The starting design is a helical minibinder of 75 residues that lies across strands of Protein DPCD from Xenopus tropicalis and reaches the nearby loops.

Target sequence: MALPSWLESLKAAQKTCILQDGRRKVHYLFSDGKEMAEEYDAKSHELLVRKWRQKSALGAYGQWQIEVGDPPLPVAGTIQSDFLKESSSNPTFTRKDTKSSFQWRIRNLPYAKEVYSVTVDKKDRCCIIRTTNKKYYKKFSIPDLDRCQLDLNENALSFAHANNTLIVTYQKPKEILSLEEELQRELKSLKTTNEGDVECKTQ

Starting design: QLSAAQRMRSALWMFLDDEQEQQLQQQLENLDDEEVIEELEKLLSSSSFKLFQKLLRRFQQEEEEQEEEERRRQQ

In silico complex, binder last:
């Protein structure tokens, strides 16, 4: 028996789904005990959050590890003063997808667009961001491609820079688009607990 | 084989913002199931708490169905 594909694993996972405040929230429990939590915009069906956790060896939950979405914001005020100093010296890195692309935003990168290089390293299966002034280096993978055993394609990769923000975009291959479409059909077919659900007897 | 209570505890993130979840996660080992429900009632709006209760009832129903099937298989 062959190992299940990623789509087969998604379909087989124990899922809990609620619809609340315009978001479809889905919890996945996989057979190996990993948990995934996703939030979708209920109208556009765009993925807003994907995060992972696993119980530690002692049985307690670790913190959620965010794959897609913004990290928690710090508390304003005194922390704001320290945050501004740290922010001026430390770029941030977040992932926020579109329907058609994976997308990463790197804030606090003040250099001119001409110094950025964004390339694929096929051996290490990663994307690499560099600057010619050697002030920034970032290596990251695209887990969606790894889970589906798809190769990185440099022609899908592009970037833009404005307002001290580098936006890196990778066009989703058709295999990913098809998988995501199929997953959305699966999720819509689930019994979903909804704020607006009222049991109606039609007798 | 997760119990309805274990499923409830794993699903708290669906109803809480990040700050609330961090705070509650530190307390969970010290709270029994009724105390968790009481904390959620304090933290959540009336509509969110009703949604949580609907979900908990679904977990309990599924647990009862699983226990009944297990009894039949132990013949």
């Amino acid at each position: 028996m062959a190992l299940p594909s990623w789509l087969e694993s998604l379909k087989a996972a124990q899922k809990t789904c609620i619809l609340q405040d315009g978001r479809r929230k889905v919890h996945y429990l996989f057979s190996d005990g990993k948990e995934m939590a996703e939030e979708y915009d209920a109208k556009s069906h765009e993925l807003l959050v994907r995060k992972w956790r696993q119980k530690s060896a002692l049985g307690a939950y670790g913190q959620w590890q965010i794959e897609v979405g913004d990290p928690p914001l710090p508390v304003a005020g005194t922390i704001q003063s320290d945050f501004l100093k740290e922010s001026s010296s430390n770029p941030t890195f977040t992932r926020k997808d579109t329907k058609s692309s994976f997308q990463w935003r790197i804030r606090n990168l003040p250099y001119a667009k001409e110094v950025y290089s964004v390339t694929v390293d096929k051996k290490d299966r990663c994307c690499i961001i560099r600057t010619t002034n050697k002030k920034y280096y970032k290596k990251f993978s695209i887990p969606d491609l790894d889970r589906c055993q798809l190769d990185l394609n440099e022609n899908a990769l592009s970037f833009a820079h404005a307002n001290n923000t580098l936006i890196v975009t990778y066009q989703k291959p058709k295999e990913i688009l098809s998988l995501e479409e199929e997953l959305q059909r699966e999720l819509k077919s689930l019994k979903t607990t909804n704020e607006g659900d009222v049991e109606c007897k039609t007798q | 084989q997760l119990s309805a209570a274990q499923r409830m505890r794993s699903a708290l993130w669906m109803f809480l913002d990040d700050e609330q979840e961090q705070q509650l996660q530190q307390q969970l080992e010290n709270l029994d199931d009724e105390e968790v429900i009481e904390e959620l009632e304090k933290l959540l709006s009336s509509s969110s708490f009703k949604l949580f209760q609907k979900l908990l009832r679904r977990f309990q129903q599924e647990e009862e169905e699983q226990e009944e099937e297990e009894r039949r298989r132990q013949q």

All structures and binding outcomes here are computed predictions, not measurements.

In the binder's first helix, W13 rests among target residues including H27, A37 and W64, while M14 lies against the target's T16, I18, V26 and H27. From the second helix, E21 reaches target R53 and W64. The fourth helix sets L55 and F59 against target T16, and L51, K54 and R58 along the target loop around T193.

The first mutant is E21->F, and its predicted binding is weaker than that of the starting design. The glutamate forms a salt bridge with target R53 and a hydrogen bond with target W64. Phenylalanine leans on that tryptophan but can make neither polar interaction, which likely explains the loss.

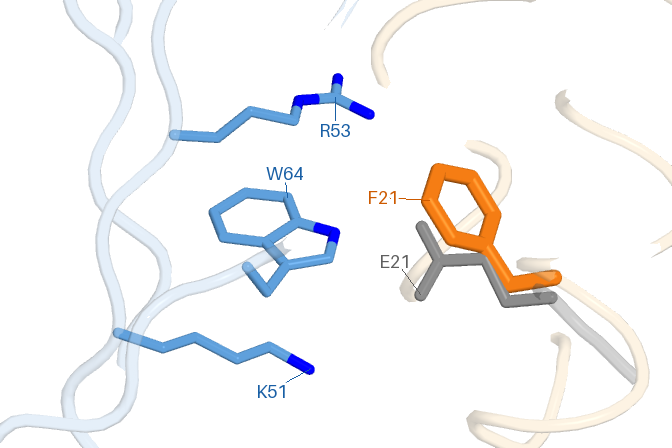
E21->F beside target K51, R53 and W64, with the old side chain in gray, the new one in orange and target residues in blue. Throughout, dashed lines are the polar contacts of just the one model drawn; the text follows the consensus of the predictions, so the two can differ.

S10->H is expected to leave the binder better able to bind. Serine, in the first helix, offers only a backbone hydrogen bond to target R53. Histidine meets target H27 and hydrogen-bonds to target E35, suggesting that a longer polar side chain finds partners serine cannot reach. This becomes the best design so far.

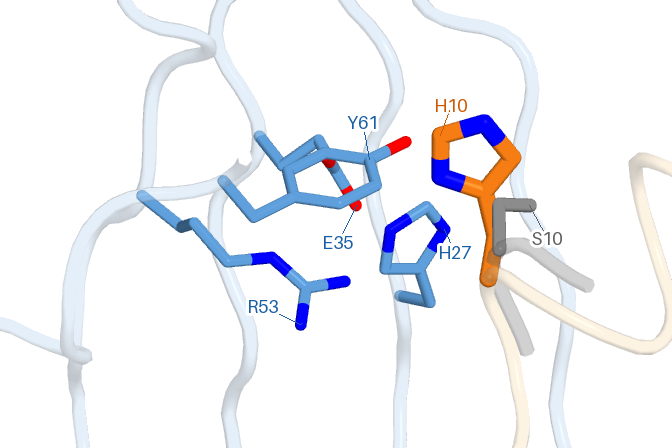
S10->H with target H27, E35, R53 and Y61.

Predicted affinity for A11->V/M14->W is severely compromised. Binder A11 has no steady contact, whereas M14 is nestled against the target's strands. The mutant cannot be placed reliably on the target, so there are no new contacts to read, and neither substitution can be blamed from this pair alone.

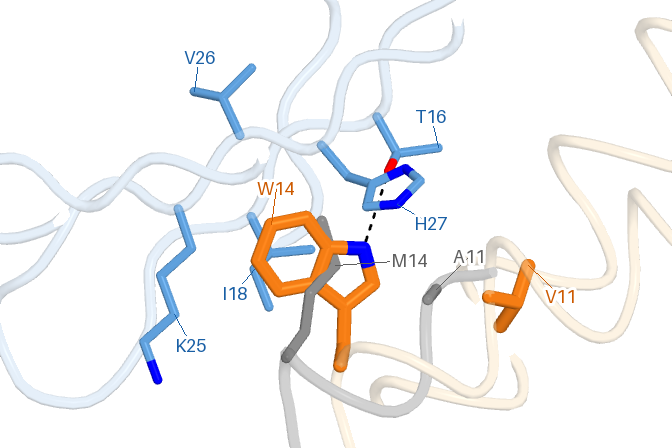
A11->V/M14->W with target T16, I18, K25, V26 and H27.

For W13->H, modelled binding is on par with that of the best design so far. Histidine keeps target H27 and W64 but gives up the tryptophan's wider reach, including target K25, A37 and E39. A smaller ring seems sufficient, though new contacts elsewhere may compensate. The binder keeps W13.

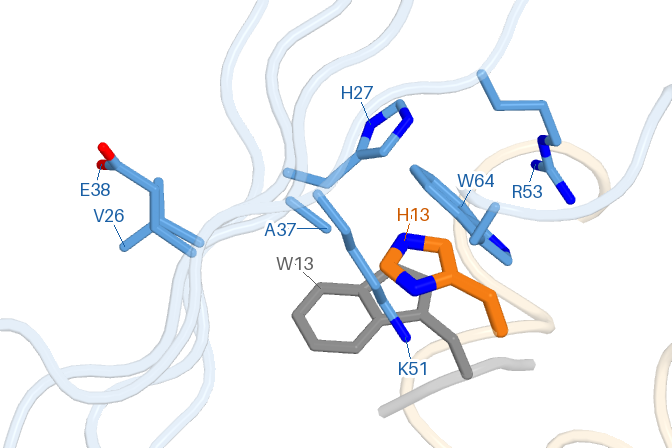
W13->H among target residues including H27, A37 and W64.

M14->V is predicted to leave the binder far less able to bind, and no dependable bound arrangement emerges. Valine is short and branches near the backbone, so it probably cannot span the surface that methionine covers, from target T16 and I18 across to K25, V26 and H27.

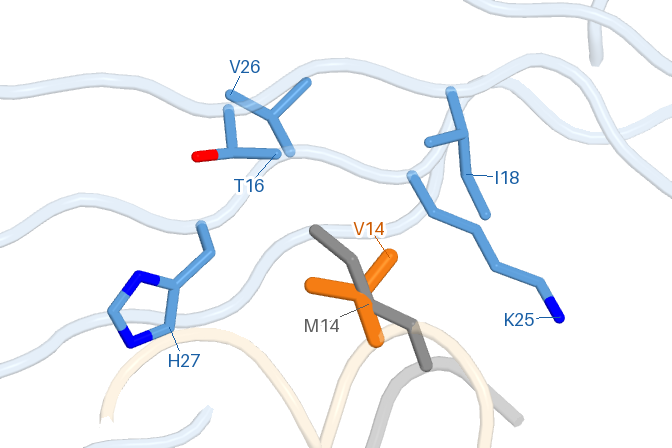
M14->V with target T16, I18, K25, V26 and H27.

Computed affinity for W13->H/K50->R is essentially unaltered. The histidine again touches target H27 and W64, here with A37 as well. In the fourth helix, arginine replaces a lysine that has no steady partner and forms a salt bridge with target E195. That added bridge brings no evident net benefit, and neither substitution is kept.

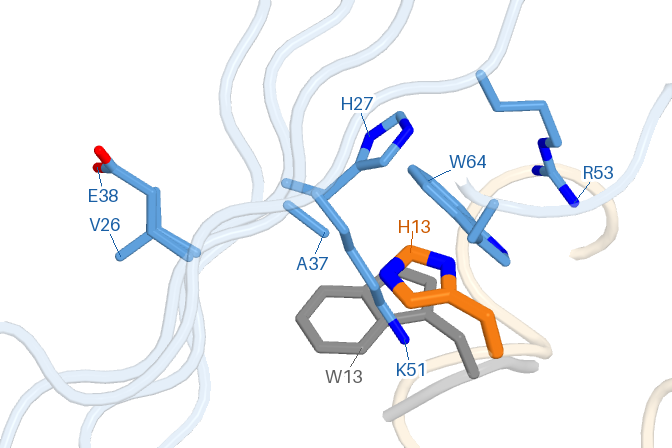
W13->H, from the paired mutant, near target H27, A37 and W64.

With E21->Y/R58->E, predicted binding is probably weaker than that of the best design so far. Tyrosine hydrogen-bonds to target R53 and W64 but forfeits the salt bridge. Glutamate at binder position 58 gains a salt bridge to target K191, which the arginine only lies against, and a hydrogen bond to target T193. Losing the charge at position 21 may outweigh these gains, but the effects cannot be separated.

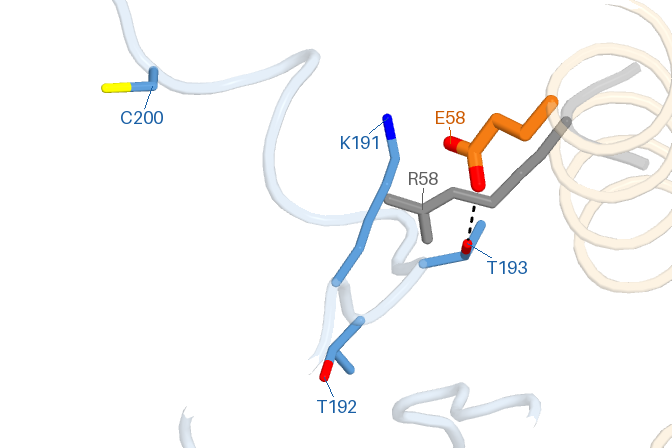
R58->E with target K191, T192, T193 and C200.

H10->R is expected to make the binder slightly better at binding. Arginine turns the hydrogen bond with target E35 into a salt bridge and adds a hydrogen bond to target Y61. It also loses contact with target H27 and brings its positive charge near target K55, which may limit the gain. R10 is carried forward.

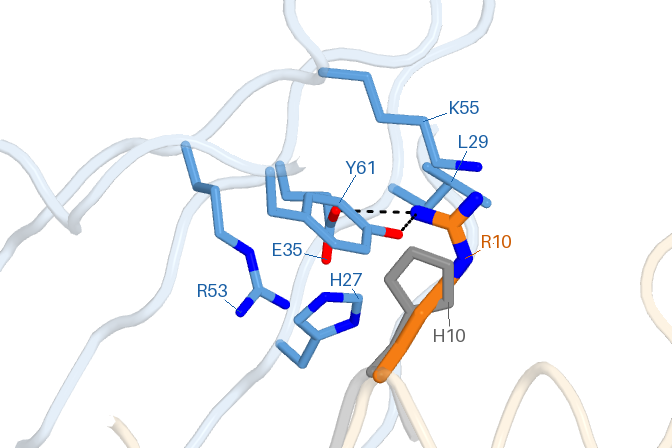
H10->R with target H27, L29, E35, R53, K55 and Y61.

Predicted affinity for K54->V is about unchanged. The lysine touches target T193 and hydrogen-bonds to the backbone of target N194 and D197. Valine exchanges those bonds for packing against target D197 and V198, apparently an even trade, and K54 stays.

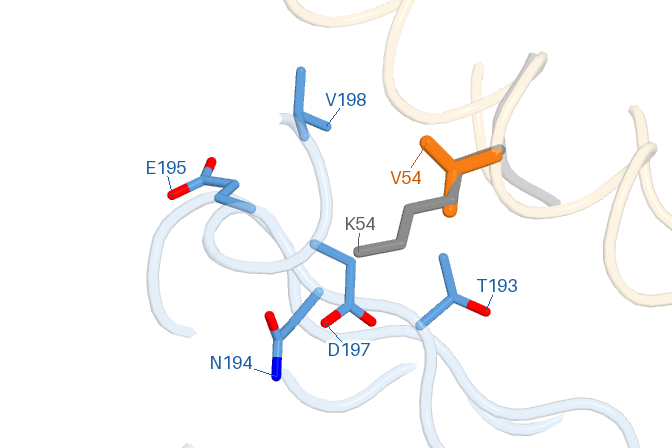
K54->V with target T193, N194, E195, D197 and V198.

The next mutant is M14->W/D18->E, whose modelled binding is far weaker than that of the best design so far. Beforehand, binder M14 sits on the strands and D18, in the second helix, touches target P72. Afterwards the binder has no trustworthy placement. Suspicion falls on the tryptophan, shared with an earlier pair that fared as badly, though neither pair isolates it.

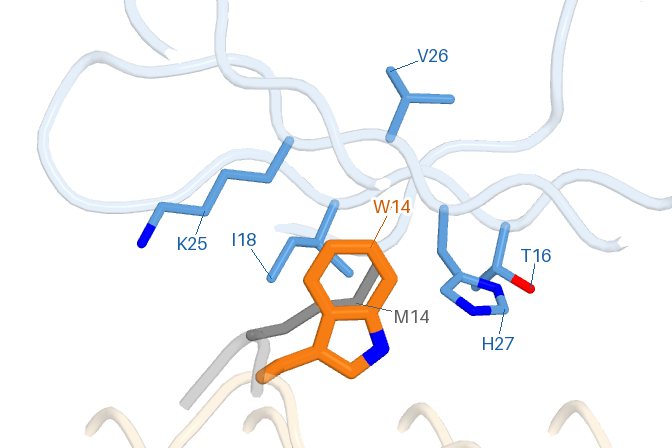
M14->W, from the paired mutant, with target T16, I18, K25, V26 and H27.

M14->W alone is predicted to leave the binder much less able to bind. Tryptophan touches the same target residues as methionine, but the backbone hydrogen bond to target K25 disappears and the binder shifts, breaking the salt bridge from its R10 to target E35. The ring seems too bulky for this site, and could by itself account for the losses in both pairs.

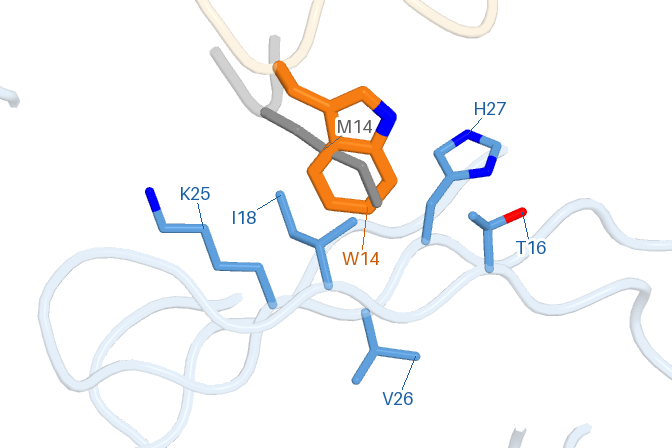
M14->W with target T16, I18, K25, V26 and H27.

Computed affinity for K54->R is much the same. Arginine hydrogen-bonds to the backbone of target N194 and E195, where lysine uses N194 and D197. This target loop appears to offer interchangeable partners, and the substitution is not adopted.

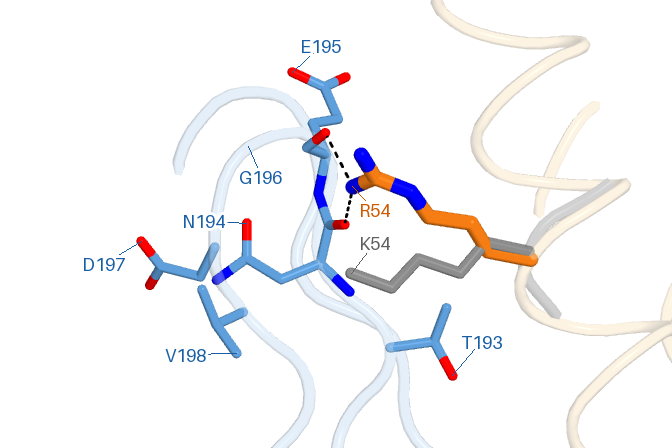
K54->R beside the target stretch from T193 to V198.

For R7->Q, predicted binding is weaker than that of the best design so far. The arginine, in the first helix, only grazes target Q14, K15 and T16, while glutamine makes a hydrogen bond to target Q14. These local contacts do not explain the decline, although binder M14 also loses touch with target V26.

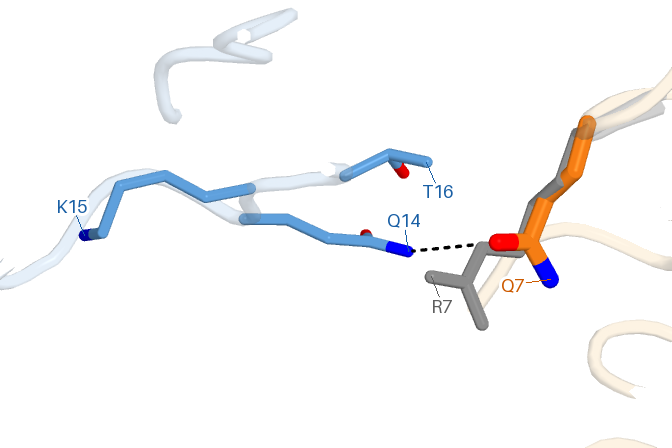
R7->Q with target Q14, K15 and T16.

A11->V/S46->P is expected to leave the binder better able to bind. Valine reaches target T16 and H27 where alanine has no steady contact, plausibly filling a gap beside binder M14. Position 46, in the fourth helix, makes no lasting target contact as serine or proline, though proline could affect the binder's own shape. The credit cannot be divided, and both substitutions are carried forward.

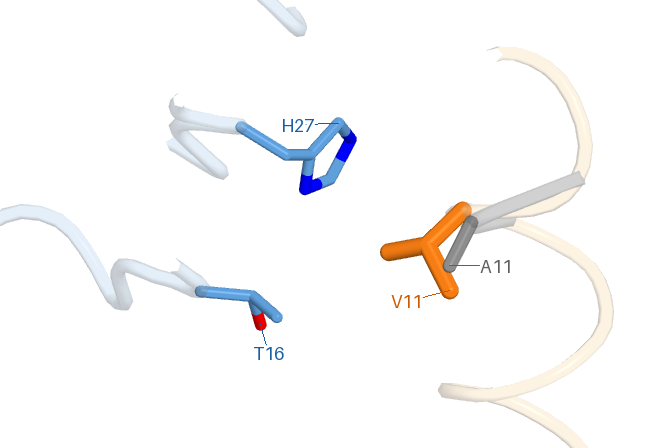
A11->V with target T16 and H27.

Predicted affinity for R58->L is compromised. Arginine lies along target K191 and T193, hydrogen-bonding to the backbone of the former and also to the latter. Leucine merely brushes the threonine, so it likely lacks both the reach and the polar groups to hold this loop.

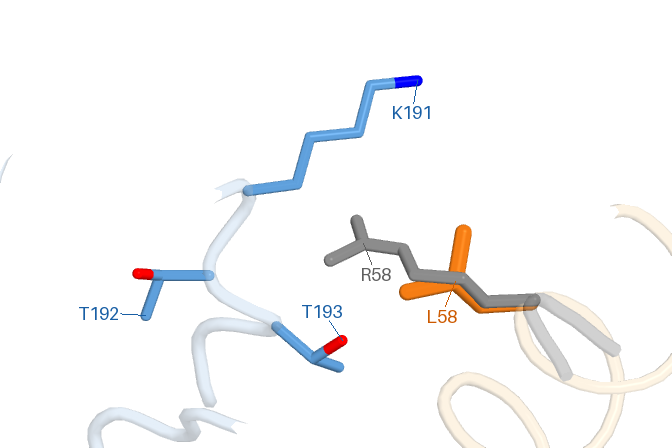
R58->L with target K191, T192 and T193.

With F59->S, modelled binding is far weaker than that of the best design so far. Phenylalanine covers target T16, while serine finds no steady partner, and neighbouring binder R58 lets go of target K191. The ring may help seat the fourth helix, making it more important than its modest contact suggests.

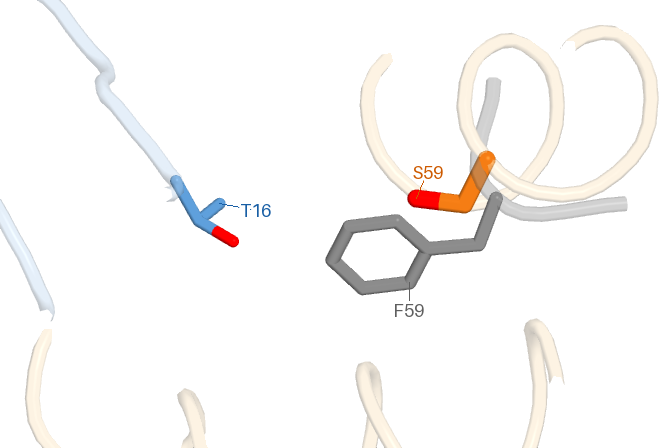
F59->S with target T16.

K54->H is predicted to leave the binder about as able to bind as before. Histidine retains target T193 and trades the hydrogen bond to the backbone of target D197 for contact with target V198 and E199. The position again looks tolerant, and lysine remains.

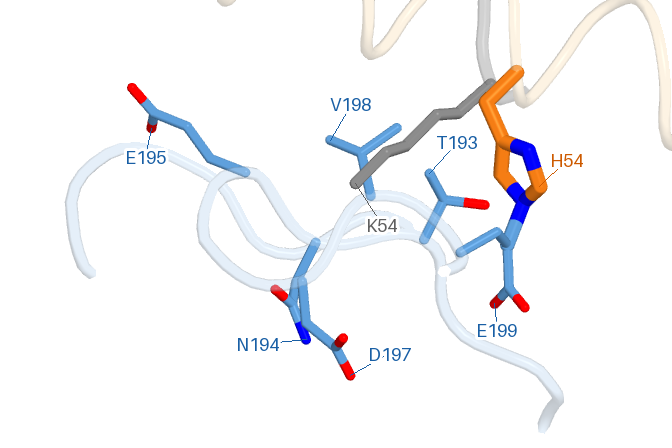
K54->H near target T193, D197, V198 and E199.

Computed affinity for M14->F is reduced. Phenylalanine preserves methionine's contacts, including the backbone hydrogen bond to target K25, but binder V11 loses touch with target T16. A rigid ring may fit less comfortably than a flexible chain, though the penalty is smaller than with tryptophan or valine.

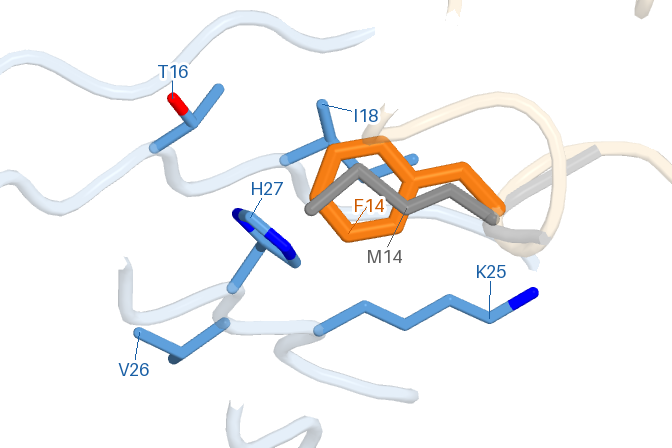
M14->F with target T16, I18, K25, V26 and H27.

The best design overall carries S10->R/A11->V/S46->P relative to the start. Its predicted binding is far stronger than the starting design's, and its interface is modelled with confidence.

Final design: QLSAAQRMRRVLWMFLDDEQEQQLQQQLENLDDEEVIEELEKLLSPSSFKLFQKLLRRFQQEEEEQEEEERRRQQ

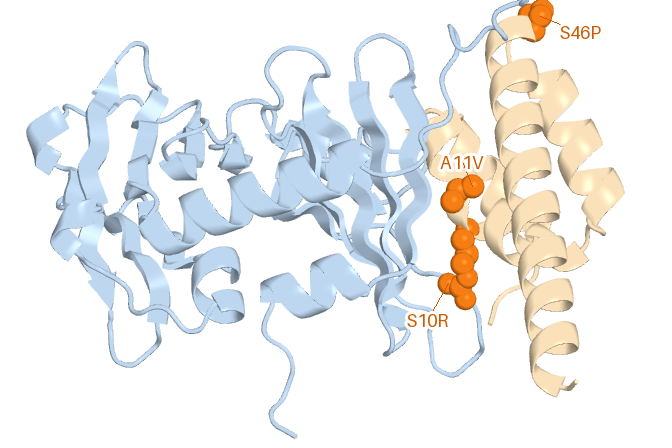
The whole final complex, with the target in pale blue, the binder in pale orange and the side chains that differ from the start as orange spheres.

The predictions favor a binder whose first helix fits closely against the target's strands around T16, I18 and H27. At binder position 14 they prefer methionine, which is long, flexible and unbranched. Position 10 does best with a long hydrogen-bond donor that reaches target E35, with arginine slightly ahead of histidine. A small hydrophobic valine at 11 is favored together with proline at 46, although neither is tested alone.

Around that centre, the predictions favor keeping the binder's glutamate at 21 opposite target R53, arginine at 58 against the target's K191 and T193, and phenylalanine at 59 over target T16. Arginine is also preferred to glutamine at 7, for no clear structural reason. There is more freedom at binder position 13, where histidine can stand in for tryptophan, and at 54, where lysine, valine, arginine and histidine fare alike. The substitutions to avoid most are valine or tryptophan at 14 and serine at 59, followed by phenylalanine at 14 and nonpolar replacements that remove the polar contacts at 21 or 58.